Minibinder recognition of a peptidoglycan endopeptidase

The target is a peptidoglycan endopeptidase from Pseudomonadota.

Target sequence: MIKKLLPFCLLISVFNTYAECNYQASVTSDFAWRDSLSEYKSPNYRDSWGPKPASYPAPQIPADCDPVKWQQQRIVAVAEKYIGLPYKHHHIPEFDNGSGAGLDCSNFTSWVYNYGLGIKINSDISKQADTAGRILSPNEPLQPGDLLFIRTIDDSRISHVVIYIDPNHIIDDHGSGVKIREFKGWYKNHFAYARRIIN

Starting binder sequence: MTSDELEAALERFLRELEDEDKDLFELASGFETYILDANEDDDNDDADNAAYDIFWFYDHYARNVDDPREDLIRFARSLLDRVRASR

In silico complex, binder last:
Amino acid sequence: MIKKLLPFCLLISVFNTYAECNYQASVTSDFAWRDSLSEYKSPNYRDSWGPKPASYPAPQIPADCDPVKWQQQRIVAVAEKYIGLPYKHHHIPEFDNGSGAGLDCSNFTSWVYNYGLGIKINSDISKQADTAGRILSPNEPLQPGDLLFIRTIDDSRISHVVIYIDPNHIIDDHGSGVKIREFKGWYKNHFAYARRIIN
Amino acid sequence: MTSDELEAALERFLRELEDEDKDLFELASGFETYILDANEDDDNDDADNAAYDIFWFYDHYARNVDDPREDLIRFARSLLDRVRASR
Repeated sequence: MIKKLLPFCLLISVFNTYAECNYQASVTSDFAWRDSLSEYKSPNYRDSWGPKPASYPAPQIPADCDPVKWQQQRIVAVAEKYIGLPYKHHHIPEFDNGSGAGLDCSNFTSWVYNYGLGIKINSDISKQADTAGRILSPNEPLQPGDLLFIRTIDDSRISHVVIYIDPNHIIDDHGSGVKIREFKGWYKNHFAYARRIIN
Repeated sequence: MTSDELEAALERFLRELEDEDKDLFELASGFETYILDANEDDDNDDADNAAYDIFWFYDHYARNVDDPREDLIRFARSLLDRVRASR
């Protein structure tokens, strides 16, 4: 009787007491290395195209971290890396006087998932809204990294996408550039459905 | 940002739209930036909604039509009229 209780109590203590995962530090630890990869152009370079490379390599998730939570925080951290990036429709500088920094709404989300997790999603807003990850049911709780699709007032079509952070915050690329915004008002009123990539 | 300040910002935006030398993207982007900065510490949802509506209308409708400046003026005027009516 006593021997069976001792091993079970010890396993519970070891399992619950000393998690060493530093999510905040580990989710950004490889950014300098990813930025150095010459075949992966940054949206900040003058001649850059949005998510143009086939795919970044998947990151190494620390063994001490919960992989779902780590990926969620990783996506948010990658999105935050680009705060201040201007909005640029299509990010195809073919018809610009020169290349400039920037991404549009669905190019931004596509870039974040490619850079962050090595997951390629379609950068076209209509295709991303139809195909990225799995669609959530209307009652399914949102989680960090979910893509929230926005419907136009005068049109039934999806015209915008944002990344969910928490119940009060989103991050997207809109007219004022990449910013963390409150999930209320315009965004809540026009929210149509969400898609989840992180499993 | 107060409703009076939002009304004044929309009036300025409409005046800027009359200058054919000014780029419509820069005007719409600049309007959004201005409103969000001025409303950062406030809770005026009408101001934020106007900011997002203006840029969204430009990016998804106005720039794809024969007279994008005229359409954007008409849309901005409709927002201003709603702000005035809600006072």

All structures and outcomes described here are computed predictions, not measurements, and real binding may differ.

The first trial makes the binder mutations Glu32Trp, Asp37Asn and Asp59Leu. Glu32 hydrogen-bonds to the target loop of His174, Gly175 and Ser176 and forms a salt bridge with target Arg181. Asp37 pairs with target Lys179, and Asp59 hydrogen-bonds to target Tyr87 and His89. Predicted affinity decreases sharply. No reliable pose emerges, perhaps because three acidic contacts disappear together.

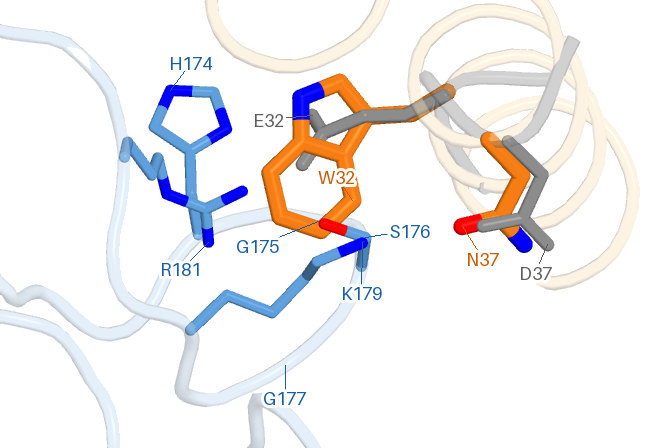
Glu32Trp and Asp37Asn overlaid on the earlier pose near target His174, Lys179 and Arg181, with old side chains gray, new ones orange and target residues blue. Throughout, dashed lines are the polar contacts of just the one model drawn; some don't hold up in repeat predictions, and the text doesn't count them.

The second trial combines Glu32Lys, Thr33Pro, Asp48Tyr and His60Asp. Beside the loop-binding Glu32, Thr33 grazes target Ser176; Asp48 has no steady partner, and His60 hydrogen-bonds to the backbone of target Ser159. The predicted loss is large. The binder sits differently, with positions 32 and 33 disengaged. Lysine may be repelled by target Arg181, and proline may distort the second helix.

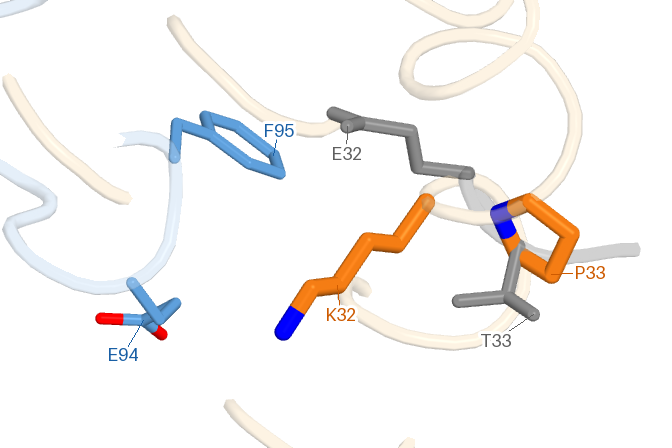
Glu32Lys and Thr33Pro near target Glu94 and Phe95, with the old binder overlaid on the new pose.

The third trial, Phe55Trp, enlarges a ring in the third helix that rests against target Tyr87, His174 and Gly175. This variant is predicted to bind much more weakly. Tryptophan keeps the same partners, while binder Tyr52 loses target His174 and binder Asp53 gains target Ile153. The larger ring may unsettle its neighbors in this particular sequence.

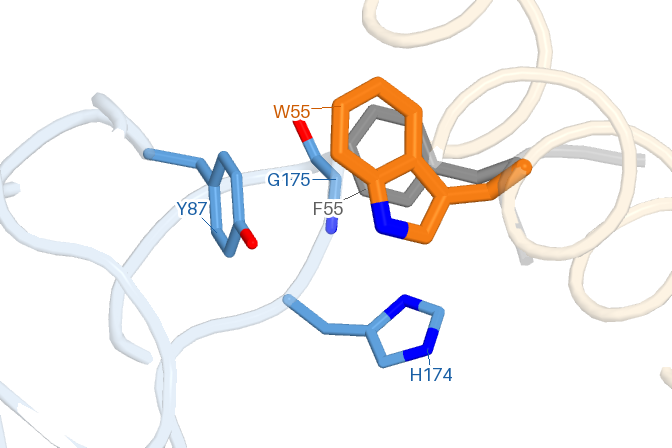
Phe55Trp beside target Tyr87, His174 and Gly175.

The fourth trial brings together Glu32Met, Thr33Ile, Asp53Arg and Asp59Gln. The first two positions face the target's His174 loop, while Asp53 hydrogen-bonds to target Trp186 and Asp59 to target Tyr87 and His89. A large predicted loss follows. The binder cannot be placed with confidence; removing three acids may contribute, but no mutation can be singled out.

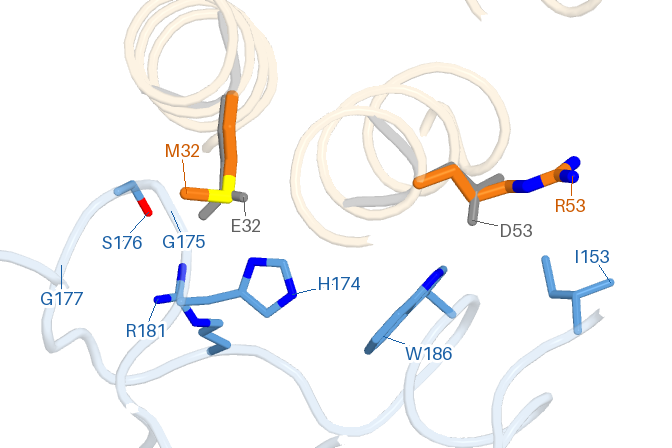
Glu32Met and Asp53Arg overlaid on the earlier pose near target Ile153, His174, Arg181 and Trp186.

In the fifth trial, the mutations are Leu36Tyr, Phe55Tyr and Tyr61Ile. Leu36 brushes target Ser176, Lys179 and Arg181, Phe55 lies against target Tyr87 and the His174 loop, and Tyr61 skims target Thr152 and Asp154. Predicted affinity decreases greatly. With no dependable pose, the contacts offer no explanation.

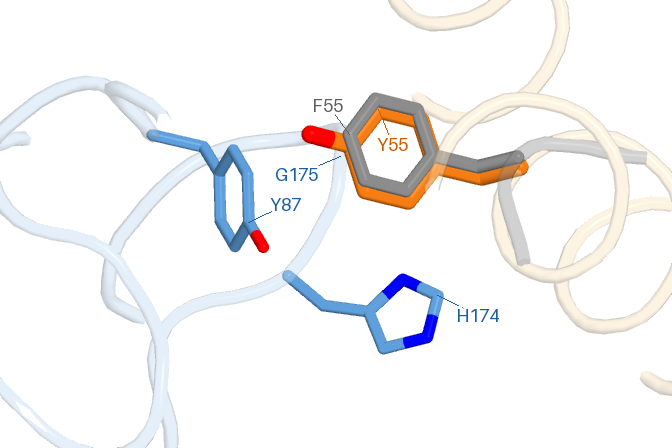
Phe55Tyr overlaid on the earlier pose beside target Tyr87, His174 and Gly175.

The sixth trial makes Thr33Ile, Leu36Phe, Tyr52Ile and Phe55Trp. Thr33 and Leu36 touch the target only lightly, whereas Tyr52 nestles against target His174, Arg181, Trp186 and Tyr187, one turn from the contact made by Phe55. The variant is predicted to bind far more weakly. Its placement is uncertain, possibly because two central packing residues change shape at once.

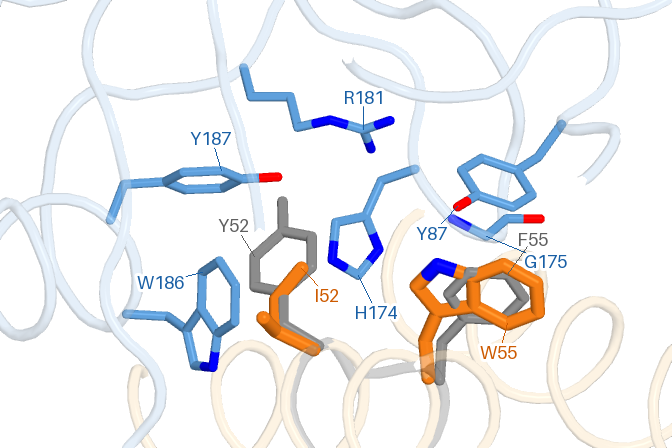
Tyr52Ile and Phe55Trp overlaid on the earlier pose near target Tyr87, His174, Trp186 and Tyr187.

The seventh trial, Leu36Glu, replaces the second-helix leucine that just reaches target Ser176, Lys179 and Arg181. Predicted affinity increases, and this becomes the best design so far. Glu36 hydrogen-bonds to the serine and forms salt bridges with both basic residues. Matching this positive patch apparently outweighs two lost contacts, those of binder Asp37 with target Lys179 and binder Trp56 with target Trp186.

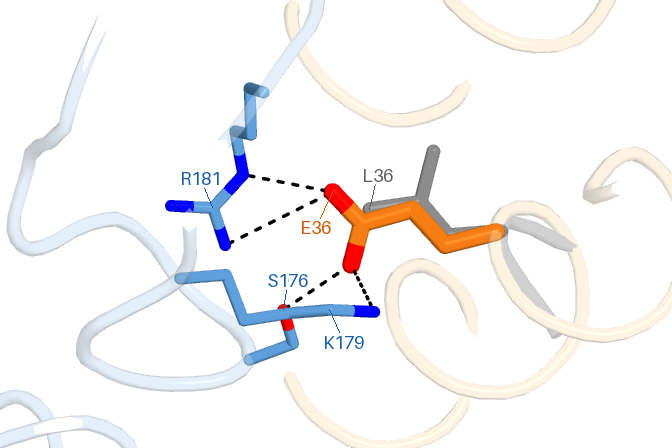
Leu36Glu beside target Ser176, Lys179 and Arg181.

The eighth trial adds Phe25His, Phe55Trp and Phe57Arg. Phe25 and Phe55 both lean on target Tyr87, while Phe57 makes no lasting contact. The result is a predicted gain, and all three mutations are carried forward. His25 keeps the packing and adds a hydrogen bond to the backbone of target Tyr87, Trp55 retains the old partners, and Arg57 stays free. Binder Trp56 gains target His160 and His174 but leaves Ile153, and binder Asn49 and Tyr52 each lose a contact. Since Phe55Trp alone is unfavorable in the starting design, its effect probably depends on the surrounding sequence.

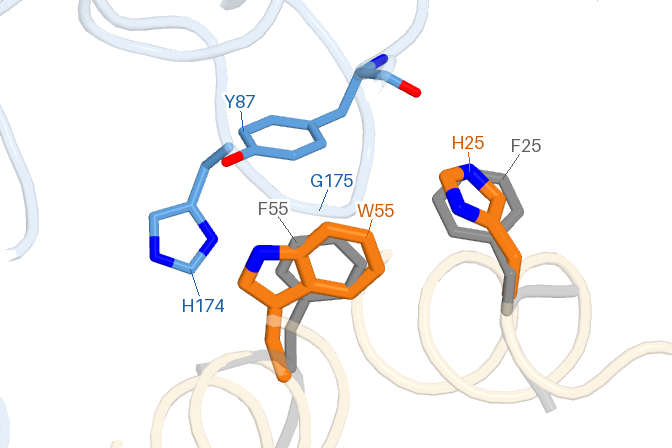
Phe55Trp and Phe25His beside target Tyr87, His174 and Gly175.

The ninth trial introduces Glu32Phe, Asp59Phe and Phe75Asp. Glu32 still bonds to the target's His174 loop and Asp59 to target Tyr87 and His89; Phe75, in the fourth helix, has no steady target partner. Predicted affinity decreases steeply. Both new rings pack at the old sites without the polar bonds, and binder His25 loses its hydrogen bond. These losses may be responsible, or Asp75 may destabilize the binder's fold.

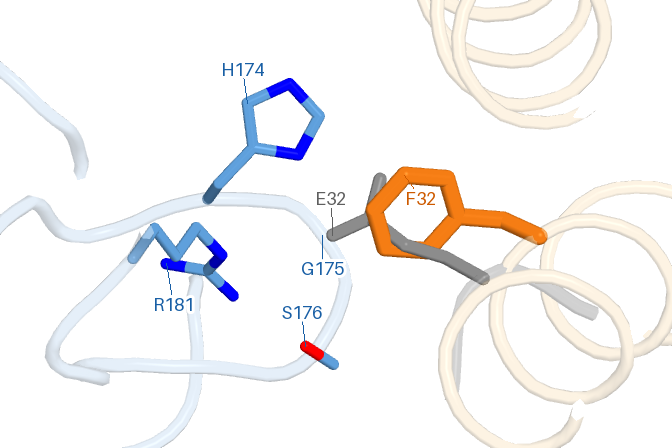
Glu32Phe near target His174, Gly175, Ser176 and Arg181.

The tenth trial consists of Glu32Val, Ala51Gly, Tyr52Leu and Asp59Glu. Glu32 and Asp59 hold the same polar contacts, Ala51 has no regular partner, and Tyr52 rests on target His174, Trp186 and Tyr187. The variant is predicted to bind more tightly and becomes the best design so far. Val32 fits against target His174 and Gly175, and binder Thr33 now packs against target Ser176. Leu52 keeps all three aromatic partners, Gly51 makes no steady contact, and Glu59 preserves both hydrogen bonds while adding packing against target His89. Smaller side chains at 32 and 52 may let the helices settle better, though no mutation is isolated. The polar bonds of Glu32 appear dispensable here.

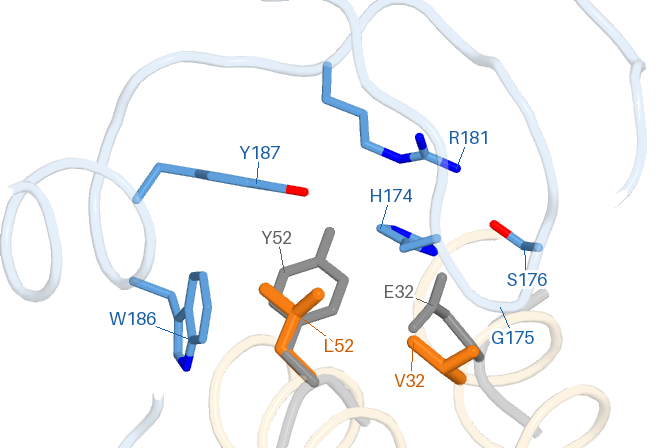
Glu32Val and Tyr52Leu near target His174, Gly175, Trp186 and Tyr187.

The eleventh trial applies Ser29Gln, Leu52Glu and Arg63Leu. Ser29 hydrogen-bonds to the backbone of target Gly175, Leu52 occupies the aromatic patch, and Arg63 lies against target His89. There is a large predicted loss. Gln29 keeps the backbone bond, Glu52 adds a hydrogen bond to target His174, and Leu63 disengages. Placing a charge among aromatic rings and losing the histidine contact may both be costly.

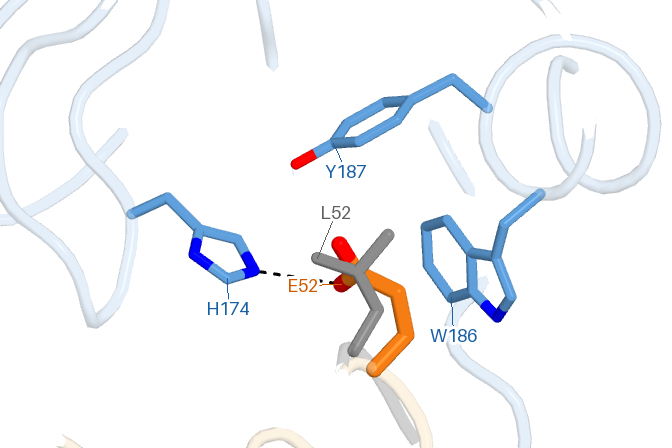
Leu52Glu beside target His174, Trp186 and Tyr187.

The twelfth trial joins Leu52Val, Trp55Asp, Arg57Lys and Arg63Leu. Leu52 and Trp55 cover target His174 and nearby aromatic residues, Arg57 is free of the target, and Arg63 meets target His89. Binding is predicted to be much weaker. No trustworthy pose results, and exchanging a broad ring for a small acid is one plausible cause.

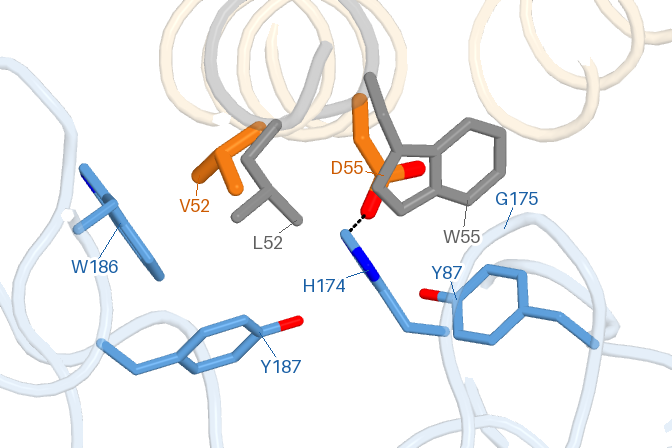
Trp55Asp and Leu52Val overlaid on the earlier pose near target Tyr87, His174, Trp186 and Tyr187.

The thirteenth trial combines Leu14Ile and Asp37Pro with two reversions, Val32Glu and Leu52Tyr. Leu14, in the first helix, lacks a target partner, Asp37 only grazes target Lys179, and Val32 and Leu52 both touch target His174. Predicted affinity decreases markedly. Glu32 recovers its polar network and Tyr52 keeps the aromatic contacts, but binder Thr33 loses its packing and His60 its backbone bond. The larger residues may fit less well, or Pro37 may disturb the second helix.

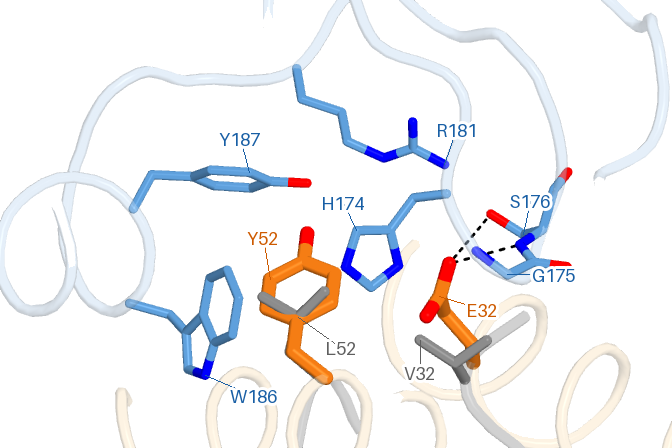
Val32Glu and Leu52Tyr near target His174, Ser176, Arg181, Trp186 and Tyr187.

The fourteenth trial makes Ser29Asp, Glu36Asp and Glu40Asp. Ser29 bonds to target Gly175 and Glu36 to target Ser176, Lys179 and Arg181, while Glu40 sits in a loop without steady contact. The variant is predicted to bind far more weakly. Asp36 keeps all three partners and Asp40 remains free, but Asp29 loses the backbone hydrogen bond. That is the most visible candidate for a cause, although the shorter reach at 36 could also matter.

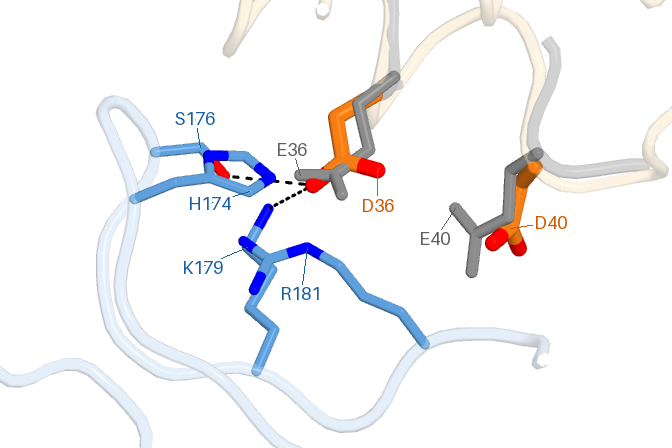
Glu36Asp and Glu40Asp with target His174, Ser176, Lys179 and Arg181.

In the fifteenth trial, the mutations are Glu36Tyr, Asp53Phe and Trp55His. Glu36 holds the basic patch, Asp53 touches target Ile153 and hydrogen-bonds to target Trp186, and Trp55 spans target Tyr87, His174 and Gly175. The predicted loss is severe. The pose is unresolved, perhaps because charge pairing and ring area are given up together.

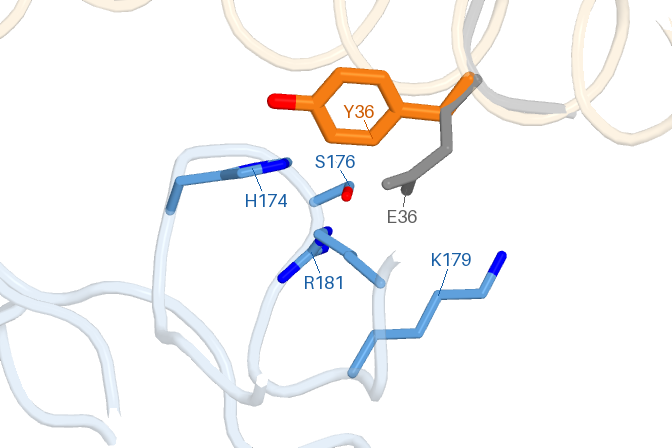
Glu36Tyr overlaid on the earlier pose near target His174, Ser176, Lys179 and Arg181.

The sixteenth trial makes Leu52Glu alone, where leucine sits against target His174, Trp186 and Tyr187. Predicted affinity decreases. Glutamate keeps these partners and hydrogen-bonds to the histidine, while binder Thr33 loses its packing against target Ser176. The new bond probably fails to repay the cost of stripping water from a charge. The loss is smaller than in the eleventh trial, suggesting that Ser29Gln, Arg63Leu or both add harm there.

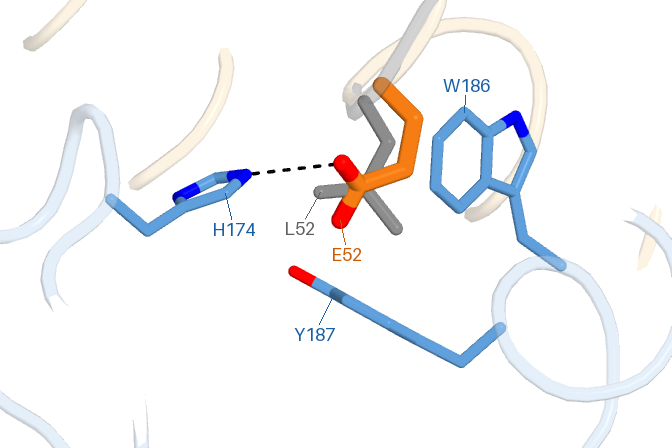
Leu52Glu with target His174, Trp186 and Tyr187.

The best design overall comes from the tenth trial and is predicted to bind far more tightly than the start, with a confidently modelled interface. It carries Phe25His, Glu32Val, Leu36Glu, Ala51Gly, Tyr52Leu, Phe55Trp, Phe57Arg and Asp59Glu.

Final binder sequence: MTSDELEAALERFLRELEDEDKDLHELASGFVTYIEDANEDDDNDDADNAGLDIWWRYEHYARNVDDPREDLIRFARSLLDRVRASR

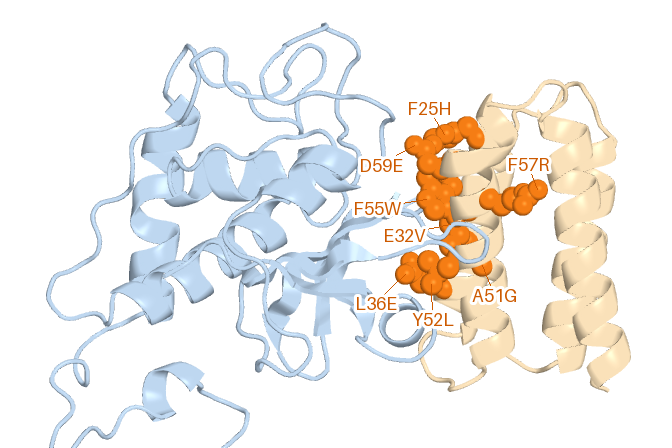
The final complex, with the target pale blue, the binder pale orange and side chains that differ from the start as orange spheres.

The predictions favor a binder that engages this target with two helices. On the second helix, the clearest preference is glutamate at 36, facing target Ser176, Lys179 and Arg181. Serine at 29 bonds to the backbone of target Gly175, and compact valine and threonine at 32 and 33 fit along the same loop. In the connecting binder loop, Asp43 pairs with target Lys184.

On the third helix, the favored design sets leucine at 52 and tryptophans at 55 and 56 against the aromatic surface that includes target Tyr87, His174, Trp186 and Tyr187. Polar binder residues surround this center: Asp53 bonds to target Trp186, Glu59 to target Tyr87 and His89, and His60 to target Ser159, while Arg63 rests on target His89.

The predictions argue against glutamate at 52 and, less directly, against bulky rings at 32 or 36, aspartate at 29, small polar residues at 55, loss of the acid at 59 and proline in the second helix. Most of these preferences come from combined mutations and, as tryptophan at 55 suggests, may shift with the rest of the sequence.